The target is a bacterial UPF0033 domain-containing protein. Its binding site lies mostly on beta strands, where acidic side chains sit among hydrophobic ones, with a little of a helix and a loop alongside. The binder is a nanobody of 120 residues.

Target sequence: MIVKLPTLGLVCPFPLVEAKEAMAKLNKGDGLEIEFDCTQATEAIPAWAAEEGYEVTDFEQIDDAKWKITVIK

Starting nanobody: QLQLVESGGGLVQAGGSLRLSCTASGRTSVMGWFRQGPGKEREFVARIIVGIGLTYYADSVKGRFTISRDNAKNTLYLQMNSLKSEDTAVYYCAAKAPGVRVPHGELPSWGKGTRVTVSS

A model of the two together, with the target as the first chain:
């Protein structure tokens, strides 16, 4: 199950804070599709995923300052 | 429609090395290599998340194979070292273009494959 997590408009570090809270509610094998427009999160979210052992399955820039990343627990 | 063309396959002795290439006709967000050995189902080999350069490998190839990409040439590589007979397979390049919506983990575009034979 992939949960969509819209965090557009949230300043850093809150997209990551929201991602951590949402992931904690998920089971192994579930994931998050996170939309964000905070530039620091382009590095912070992949780093968090690596630290936790989560898998990144996609990363796209969807507009000038908007990104989408998919992370699997 | 994204087109993928593999090259670099051939016959190689066990313990040897081979480099596969895959040229994509357009932009990609995820690229990967899969393989199908004789009498086996197609299996994952390696994947790269293009925008951030993050790589993943099947356990059977970790430490021996390296996936990489030349962004300027829009070309994916698979450097295969310390080859074993069980690496004999048709190797497929697969990719997803940005903005394409598919079930996560899936790659909708596939090349025709390049054959790798590892002799003892």
């Amino acid at each position: 199950m992939i949960v969509k997590l819209p965090t557009l408009g949230l300043v850093c570090p809150f997209p990551l804070v929201e991602a951590k809270e949402a992931m904690a509610k998920l089971n192994k094998g579930d994931g998050l599709e996170i939309e964000f427009d905070c530039t620091q999160a382009t590095e912070a979210i992949p780093a968090w995923a690596a630290e936790e052992g989560y898998e990144v399955t996609d990363f796209e820039q969807i507009d000038d300052a908007k990104w989408k990343i998919t992370v699997i627990k | 429609q994204l087109q993928l063309v593999e090259s670099g396959g051939g016959l190689v002795q066990a313990g040897g090395s081979l480099r596969l290439s895959c040229t994509a006709s357009g932009r990609t967000s995820v690229m990967g290599w899969f393989r199908q050995g004789p009498g086996k189902e197609r299996e994952f080999v390696a994947r790269i998340i293009v925008g951030i350069g993050l790589t993943y490998y099947a356990d059977s190839v970790k430490g021996r194979f390296t996936i990489s990409r030349d962004n300027a040439k829009n070309t994916l590589y698979l450097q295969m070292n310390s080859l074993k007979s069980e690496d004999t397979a048709v190797y497929y390049c697969a990719a997803k273009a940005p903005g394409v919506r598919v079930p996560h983990g899936e790659l909708p575009s596939w090349g025709k494959g390049t054959r790798v034979t590892v002799s003892s």

All structures and binding outcomes here are computed, not measured. Residues are numbered sequentially along each chain, without an antibody numbering scheme. Each round makes one substitution in the current lead, the best binder so far.

Round 1. Does G51L give the nanobody better affinity than the starting design has?

Prediction: Yes, better affinity. Binder G51 only grazes target F59, whereas leucine packs against target F59 and E60. The added side chain probably covers surface that glycine leaves exposed. G51L is carried forward.

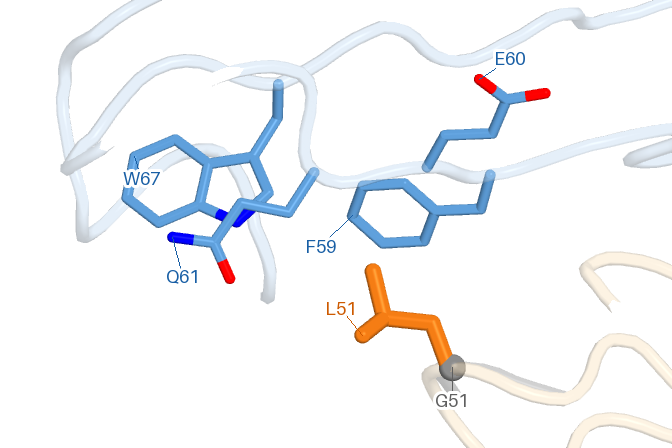
G51L, with the old residue in gray, the new one in orange, and target F59, E60, Q61 and W67 in blue. Each close-up shows one of several predicted models, with close polar atoms joined by dashes; some don't hold up in repeat predictions, and the text doesn't count them.

Round 2. Would K96N tighten or loosen the grip on the target?

Prediction: Loosen it, by a lot. Binder K96 forms salt bridges with target D58 and E60. The shorter, neutral asparagine manages only a hydrogen bond to D58, and binder S29 stops packing against E60. This acidic pair seems to call for a positive charge, and K96 stays.

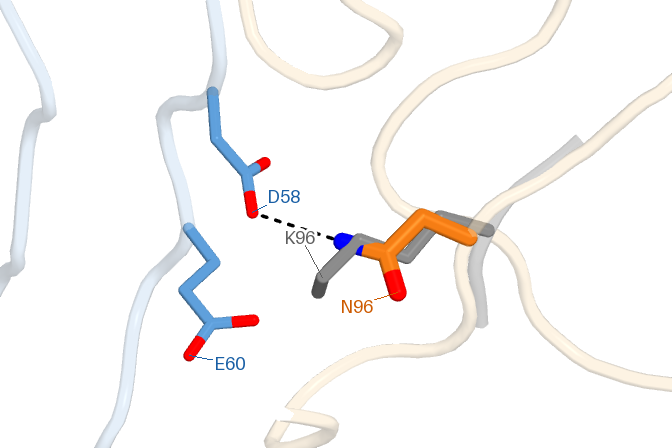
K96N beside target D58 and E60.

Round 3. Does Y56H compromise binding?

Prediction: Yes, binding is compromised. Binder Y56 lies against target E55 and V56 and hydrogen-bonds to the V56 backbone. Histidine keeps only the E55 packing, and a new hydrogen bond from binder S29 to target E60 apparently cannot compensate. Y56 stays.

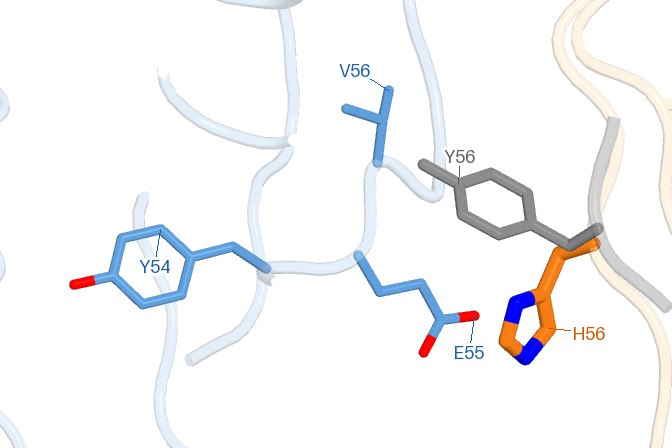
Y56H beside target Y54, E55 and V56.

Round 4. Were the binder to carry V102T, how would it fare relative to the current lead?

Prediction: Likely better. Neither valine nor threonine makes a lasting contact with the target, so direct contacts do not explain the gain. Neighboring binder P103 now rests against target I2, which suggests that the loop settles differently. V102T joins G51L in the current lead.

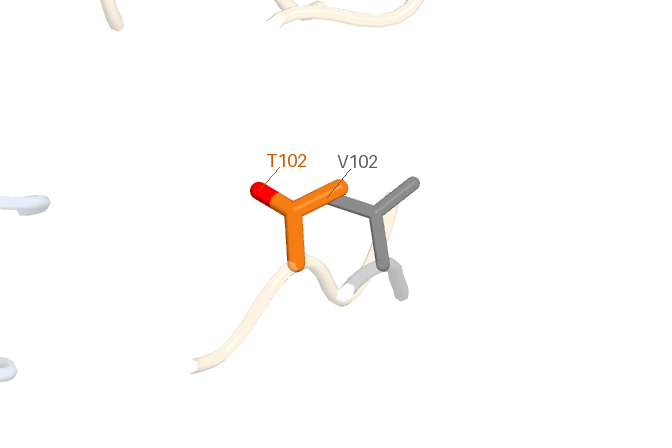
V102T, with no target residue near enough to draw.

Round 5. Is binding impaired by P103R?

Prediction: Yes, impaired. Binder P103 packs against target I2, while arginine finds no stable partner. Binder H104 also loses I2, and binder S29 loses its packing against target E60. Proline's rigid, nonpolar ring may both suit the isoleucine and hold the loop in shape. P103 stays.

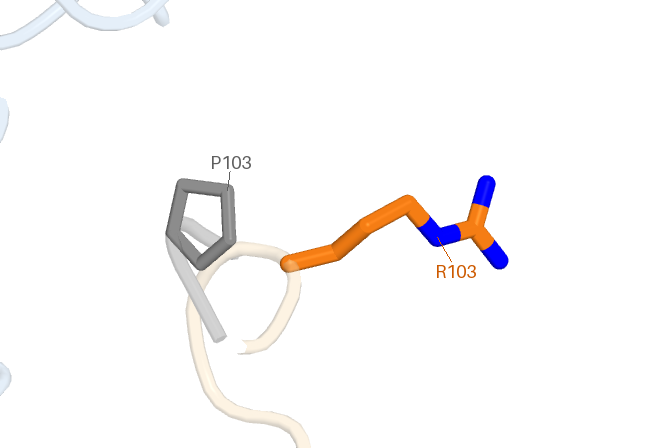
P103R, with the old binder laid onto the new pose and no target residue near enough to draw.

Round 6. Is the I52L version a better binder than the current lead?

Prediction: No, they are on par. Either side chain sits against target P46 and F59, so this hydrophobic patch seems to accept both shapes. The current lead keeps I52.

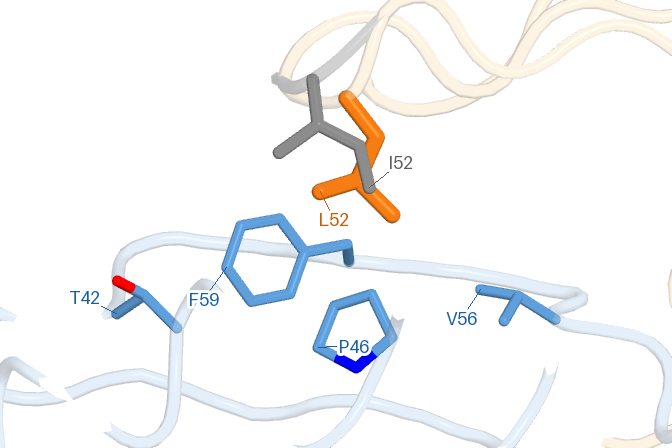
I52L beside target T42, P46, V56 and F59.

Round 7. Does H104I give better affinity than the current lead has?

Prediction: No, poorer affinity. Isoleucine keeps the histidine's contact with target I2 and adds target I72, but binder P103 comes away from I2. A new hydrophobic contact may be a poor trade if it displaces a neighbor. H104 stays.

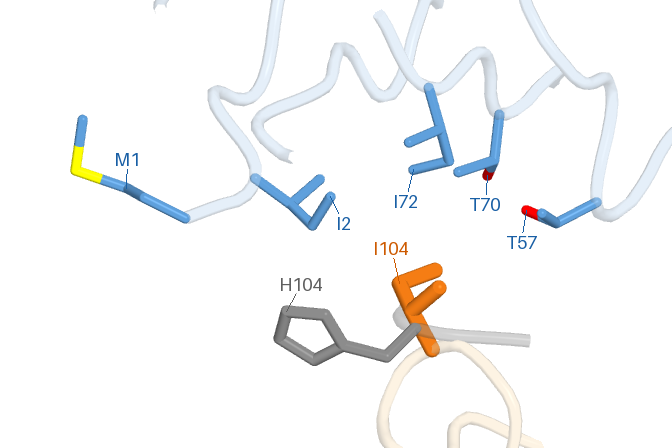
H104I beside target M1, I2, T57, T70 and I72.

Round 8. Would Y56H, now with V102T in place, tighten or loosen the grip?

Prediction: Loosen it greatly. Histidine gives up the tyrosine's packing and backbone hydrogen bond at target V56 and scarcely reaches target E55. Binder S29, I49 and P103 also lose their packing against target E60, V56 and I2, respectively, suggesting a disturbance across the interface. Y56 stays.

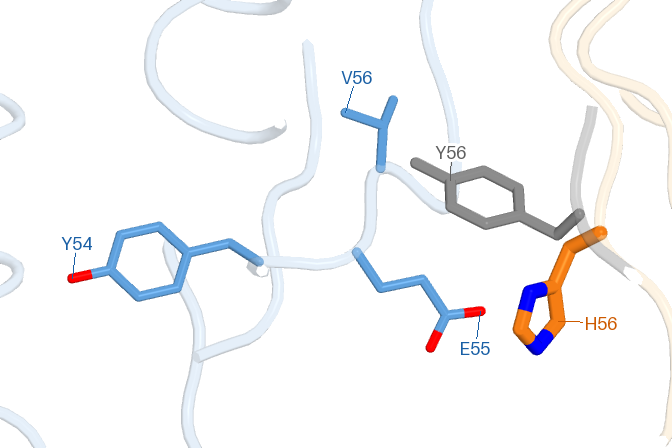
Y56H beside target Y54, E55 and V56.

Round 9. Does G105E compromise binding?

Prediction: Yes, it does. Binder G105 just brushes target T57. Glutamate packs against that threonine but brings a negative charge close to target E55, and binder P103 loses target I2. Repulsion plausibly outweighs the added packing. G105 stays.

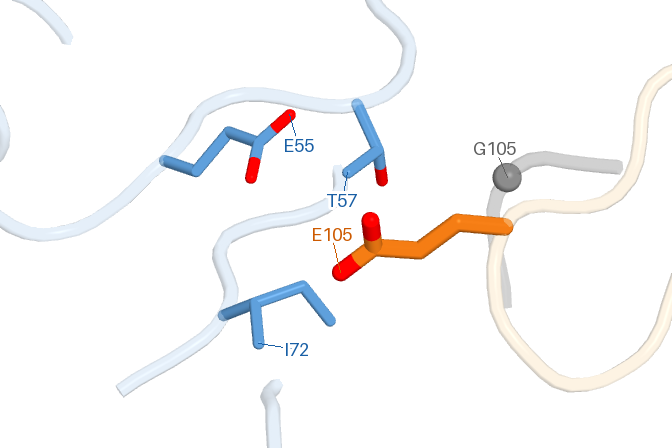
G105E beside target E55, T57 and I72.

Round 10. Were the binder to carry A97E, how would it compare with the current lead?

Prediction: Likely on par. Alanine and glutamate alike make only glancing contact with target E60, which may be why the charge is tolerated. Binder P103 gains a backbone hydrogen bond to target T57, with no clear benefit. A97 stays.

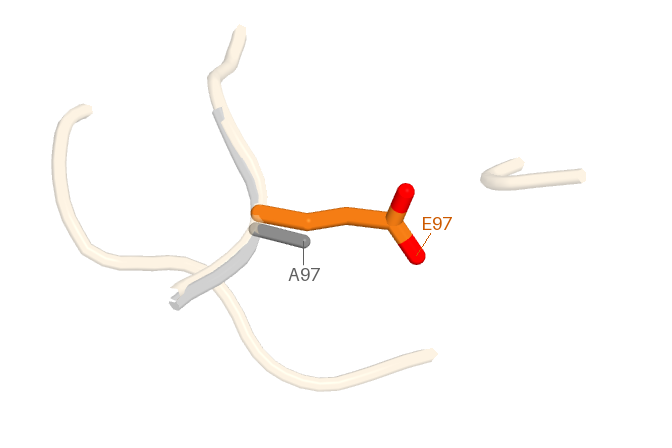
A97E, with no target residue near enough to draw.

Round 11. Is binding impaired by V30Y?

Prediction: Yes, severely. Binder V30 sits against target D58, and with tyrosine the binder cannot be placed reliably on the target. The ring may be too bulky for the space, though there are no dependable contacts to confirm that. V30 stays.

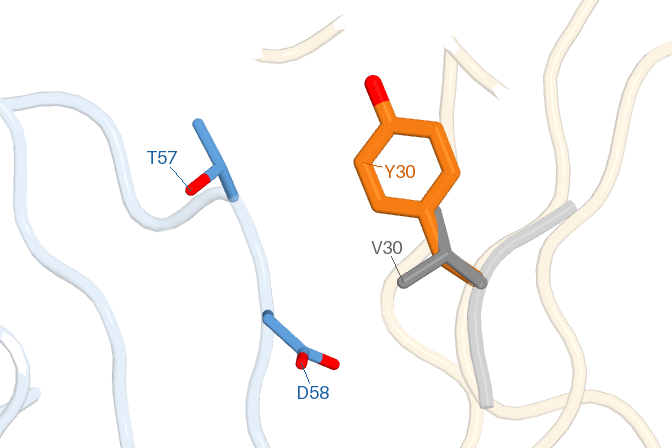
V30Y beside target T57 and D58.

Round 12. Is the R101L version a better binder than the current lead?

Prediction: No, it is a poorer binder. Binder R101 forms a salt bridge with target E33 while lying near the positive charge of target K4. Leucine removes both interactions and only skims target K68, and binder P103 loses target I2. The salt bridge seems worth the nearby repulsion. R101 stays.

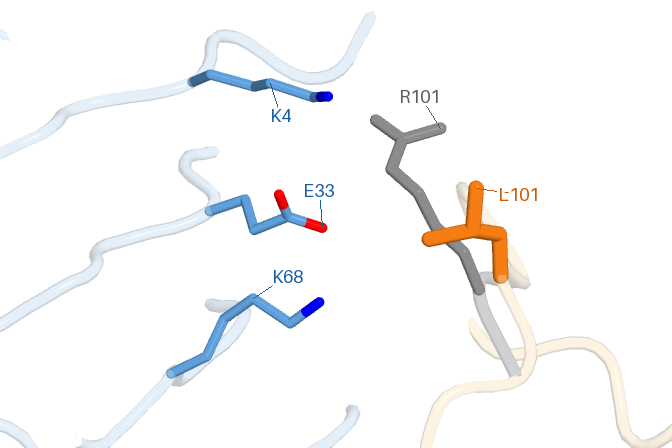
R101L beside target K4, E33 and K68.

Round 13. Does Y56N give better affinity than the current lead has?

Prediction: No, far poorer affinity. The tyrosine's packing against target E55 and V56 and its hydrogen bond to the V56 backbone all disappear, and nothing stable replaces them. Asparagine can form hydrogen bonds, but is probably too short to do so here. Y56 stays.

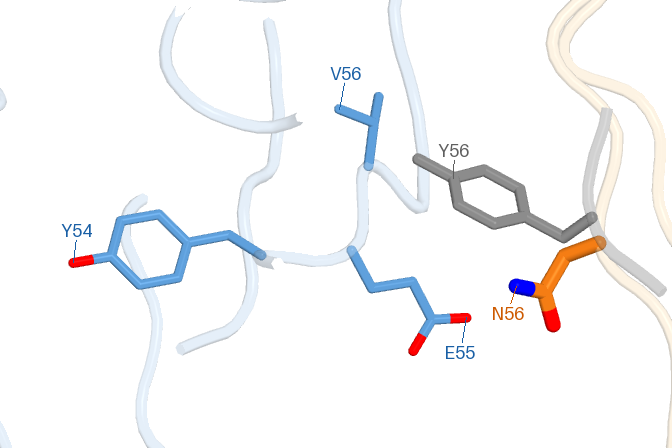
Y56N beside target Y54, E55 and V56.

Round 14. Would I49N tighten or loosen the grip?

Prediction: Loosen it sharply. Binder I49 lies across target V56, T57, D58 and F59, in the middle of the site. The asparagine variant yields no trustworthy complex, so its contacts are unknown, but burying a polar amide in place of a hydrophobic side chain is likely to be costly. I49 stays.

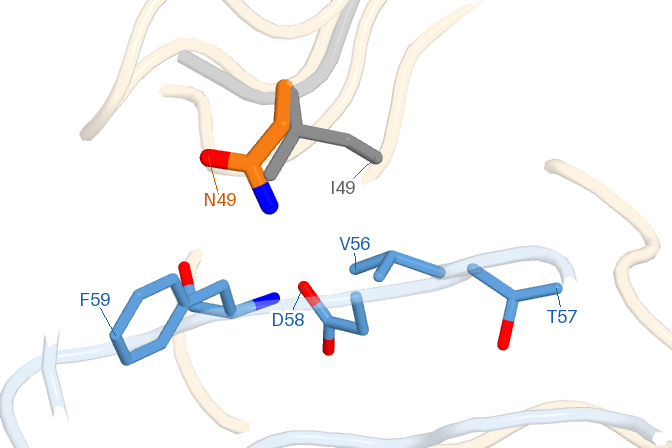
I49N, with the variant laid onto the earlier design's pose, beside target V56, T57, D58 and F59.

Round 15. Does Y56F compromise binding?

Prediction: Yes, badly. Phenylalanine still packs against target E55 and V56 but lacks the hydrogen bond to the V56 backbone. Binder R47 gains packing against target T57, while binder S29 loses target D58 and E60 and binder I49 loses D58. Since only a hydroxyl is removed, its hydrogen bond appears to help seat the whole interface. Y56 stays.

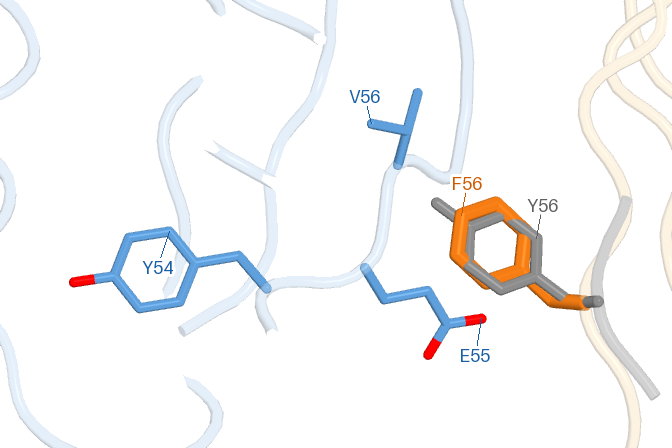
Y56F beside target Y54, E55 and V56.

Round 16. Were the binder to carry Y56W, how would it fare?

Prediction: Likely worse than the current lead. Tryptophan retains target E55 but loses both packing and hydrogen bonding at target V56. Binder R47 picks up target T57, and binder S29 loses its hydrogen bond to target D58. A larger ring seems no replacement for a well-placed hydroxyl. Y56 stays.

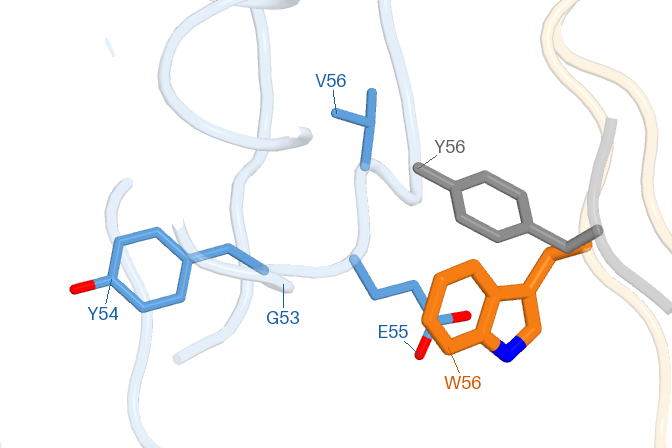
Y56W beside target G53, Y54, E55 and V56.

Round 17. Is binding impaired by R47K?

Prediction: Not at all; it is enhanced. Lysine keeps the arginine's salt bridge with target E55, and also packs against E55 and hydrogen-bonds to the target V56 backbone. Binder P103 gains a backbone hydrogen bond to target T57, while binder I49 lets go of target T57 and D58. The smaller charged group probably fits this spot more closely. R47K is carried forward.

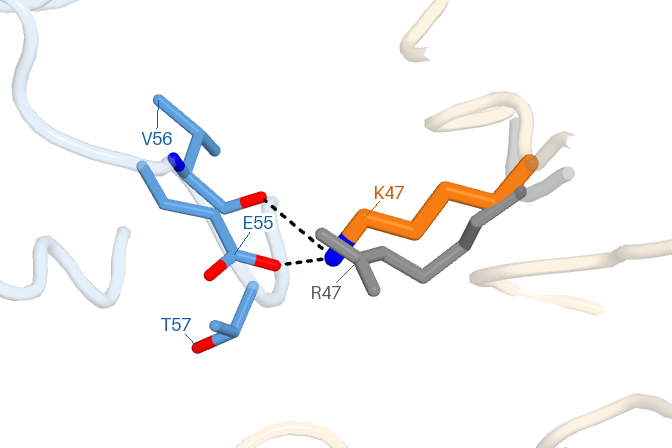
R47K beside target E55, V56 and T57.

Round 18. Is the G99A version a better binder than the current lead?

Prediction: No, they are about equal. Binder position 99 hydrogen-bonds to target E60 through its backbone, which alanine does just as glycine does. The extra methyl group appears to be tolerated without adding anything. G99 stays.

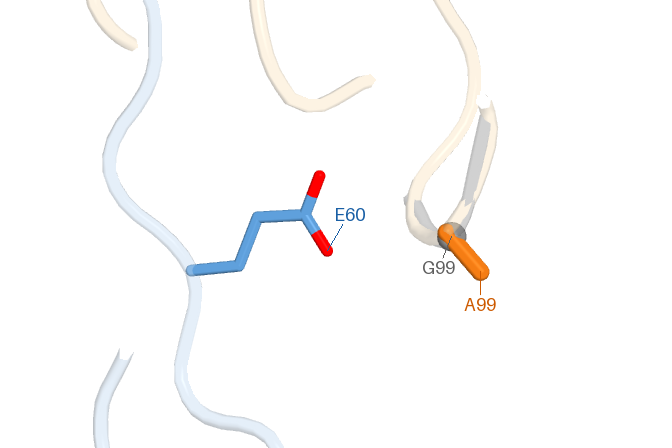
G99A beside target E60.

Round 19. Does K47H give better affinity than the current lead has?

Prediction: No, far poorer affinity. Binder K47 supplies a salt bridge and packing at target E55 and a hydrogen bond to the target V56 backbone. With histidine, no reliable bound arrangement emerges. Being shorter and mostly uncharged, it probably cannot do the same work. K47 stays.

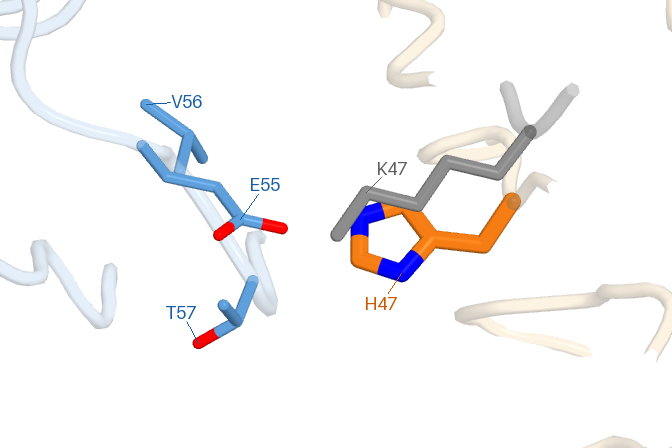
K47H beside target E55, V56 and T57.

The best design overall carries R47K, G51L and V102T. It is predicted to bind far better than the starting nanobody, and its interface is modelled with confidence.

Final nanobody: QLQLVESGGGLVQAGGSLRLSCTASGRTSVMGWFRQGPGKEREFVAKIIVLIGLTYYADSVKGRFTISRDNAKNTLYLQMNSLKSEDTAVYYCAAKAPGVRTPHGELPSWGKGTRVTVSS

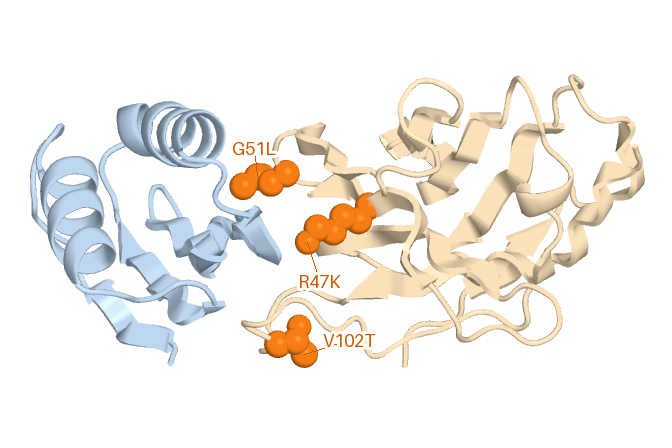
The final complex, with the target in pale blue, the binder in pale orange, and the side chains changed by R47K, G51L and V102T as orange spheres.

What, then, does this target want from a binder? The predictions favor a hold along the target strand from E55 to E60, with positive charges facing its acidic side chains: lysine at binder position 47 for E55, and lysine at 96 for D58 and E60. Binder R101 makes a similar pairing with target E33. They also favor tyrosine at binder position 56, where every replacement tried loses the hydrogen bond to the target V56 backbone and is predicted to bind less well.

For packing, the predictions favor aliphatic side chains: binder I49 against target V56 and F59, binder L51 against target F59 and E60, and isoleucine or leucine at binder position 52 against target P46 and F59. Near target I2, they favor binder P103 and H104, with T102 seeming to help indirectly.

On the binder, the predictions argue against a bulky ring at 30, a small polar residue at 49, an acid at 105 near target E55, loss of the positive charge at 47, 96 or 101, and loop substitutions that pull P103 away from target I2.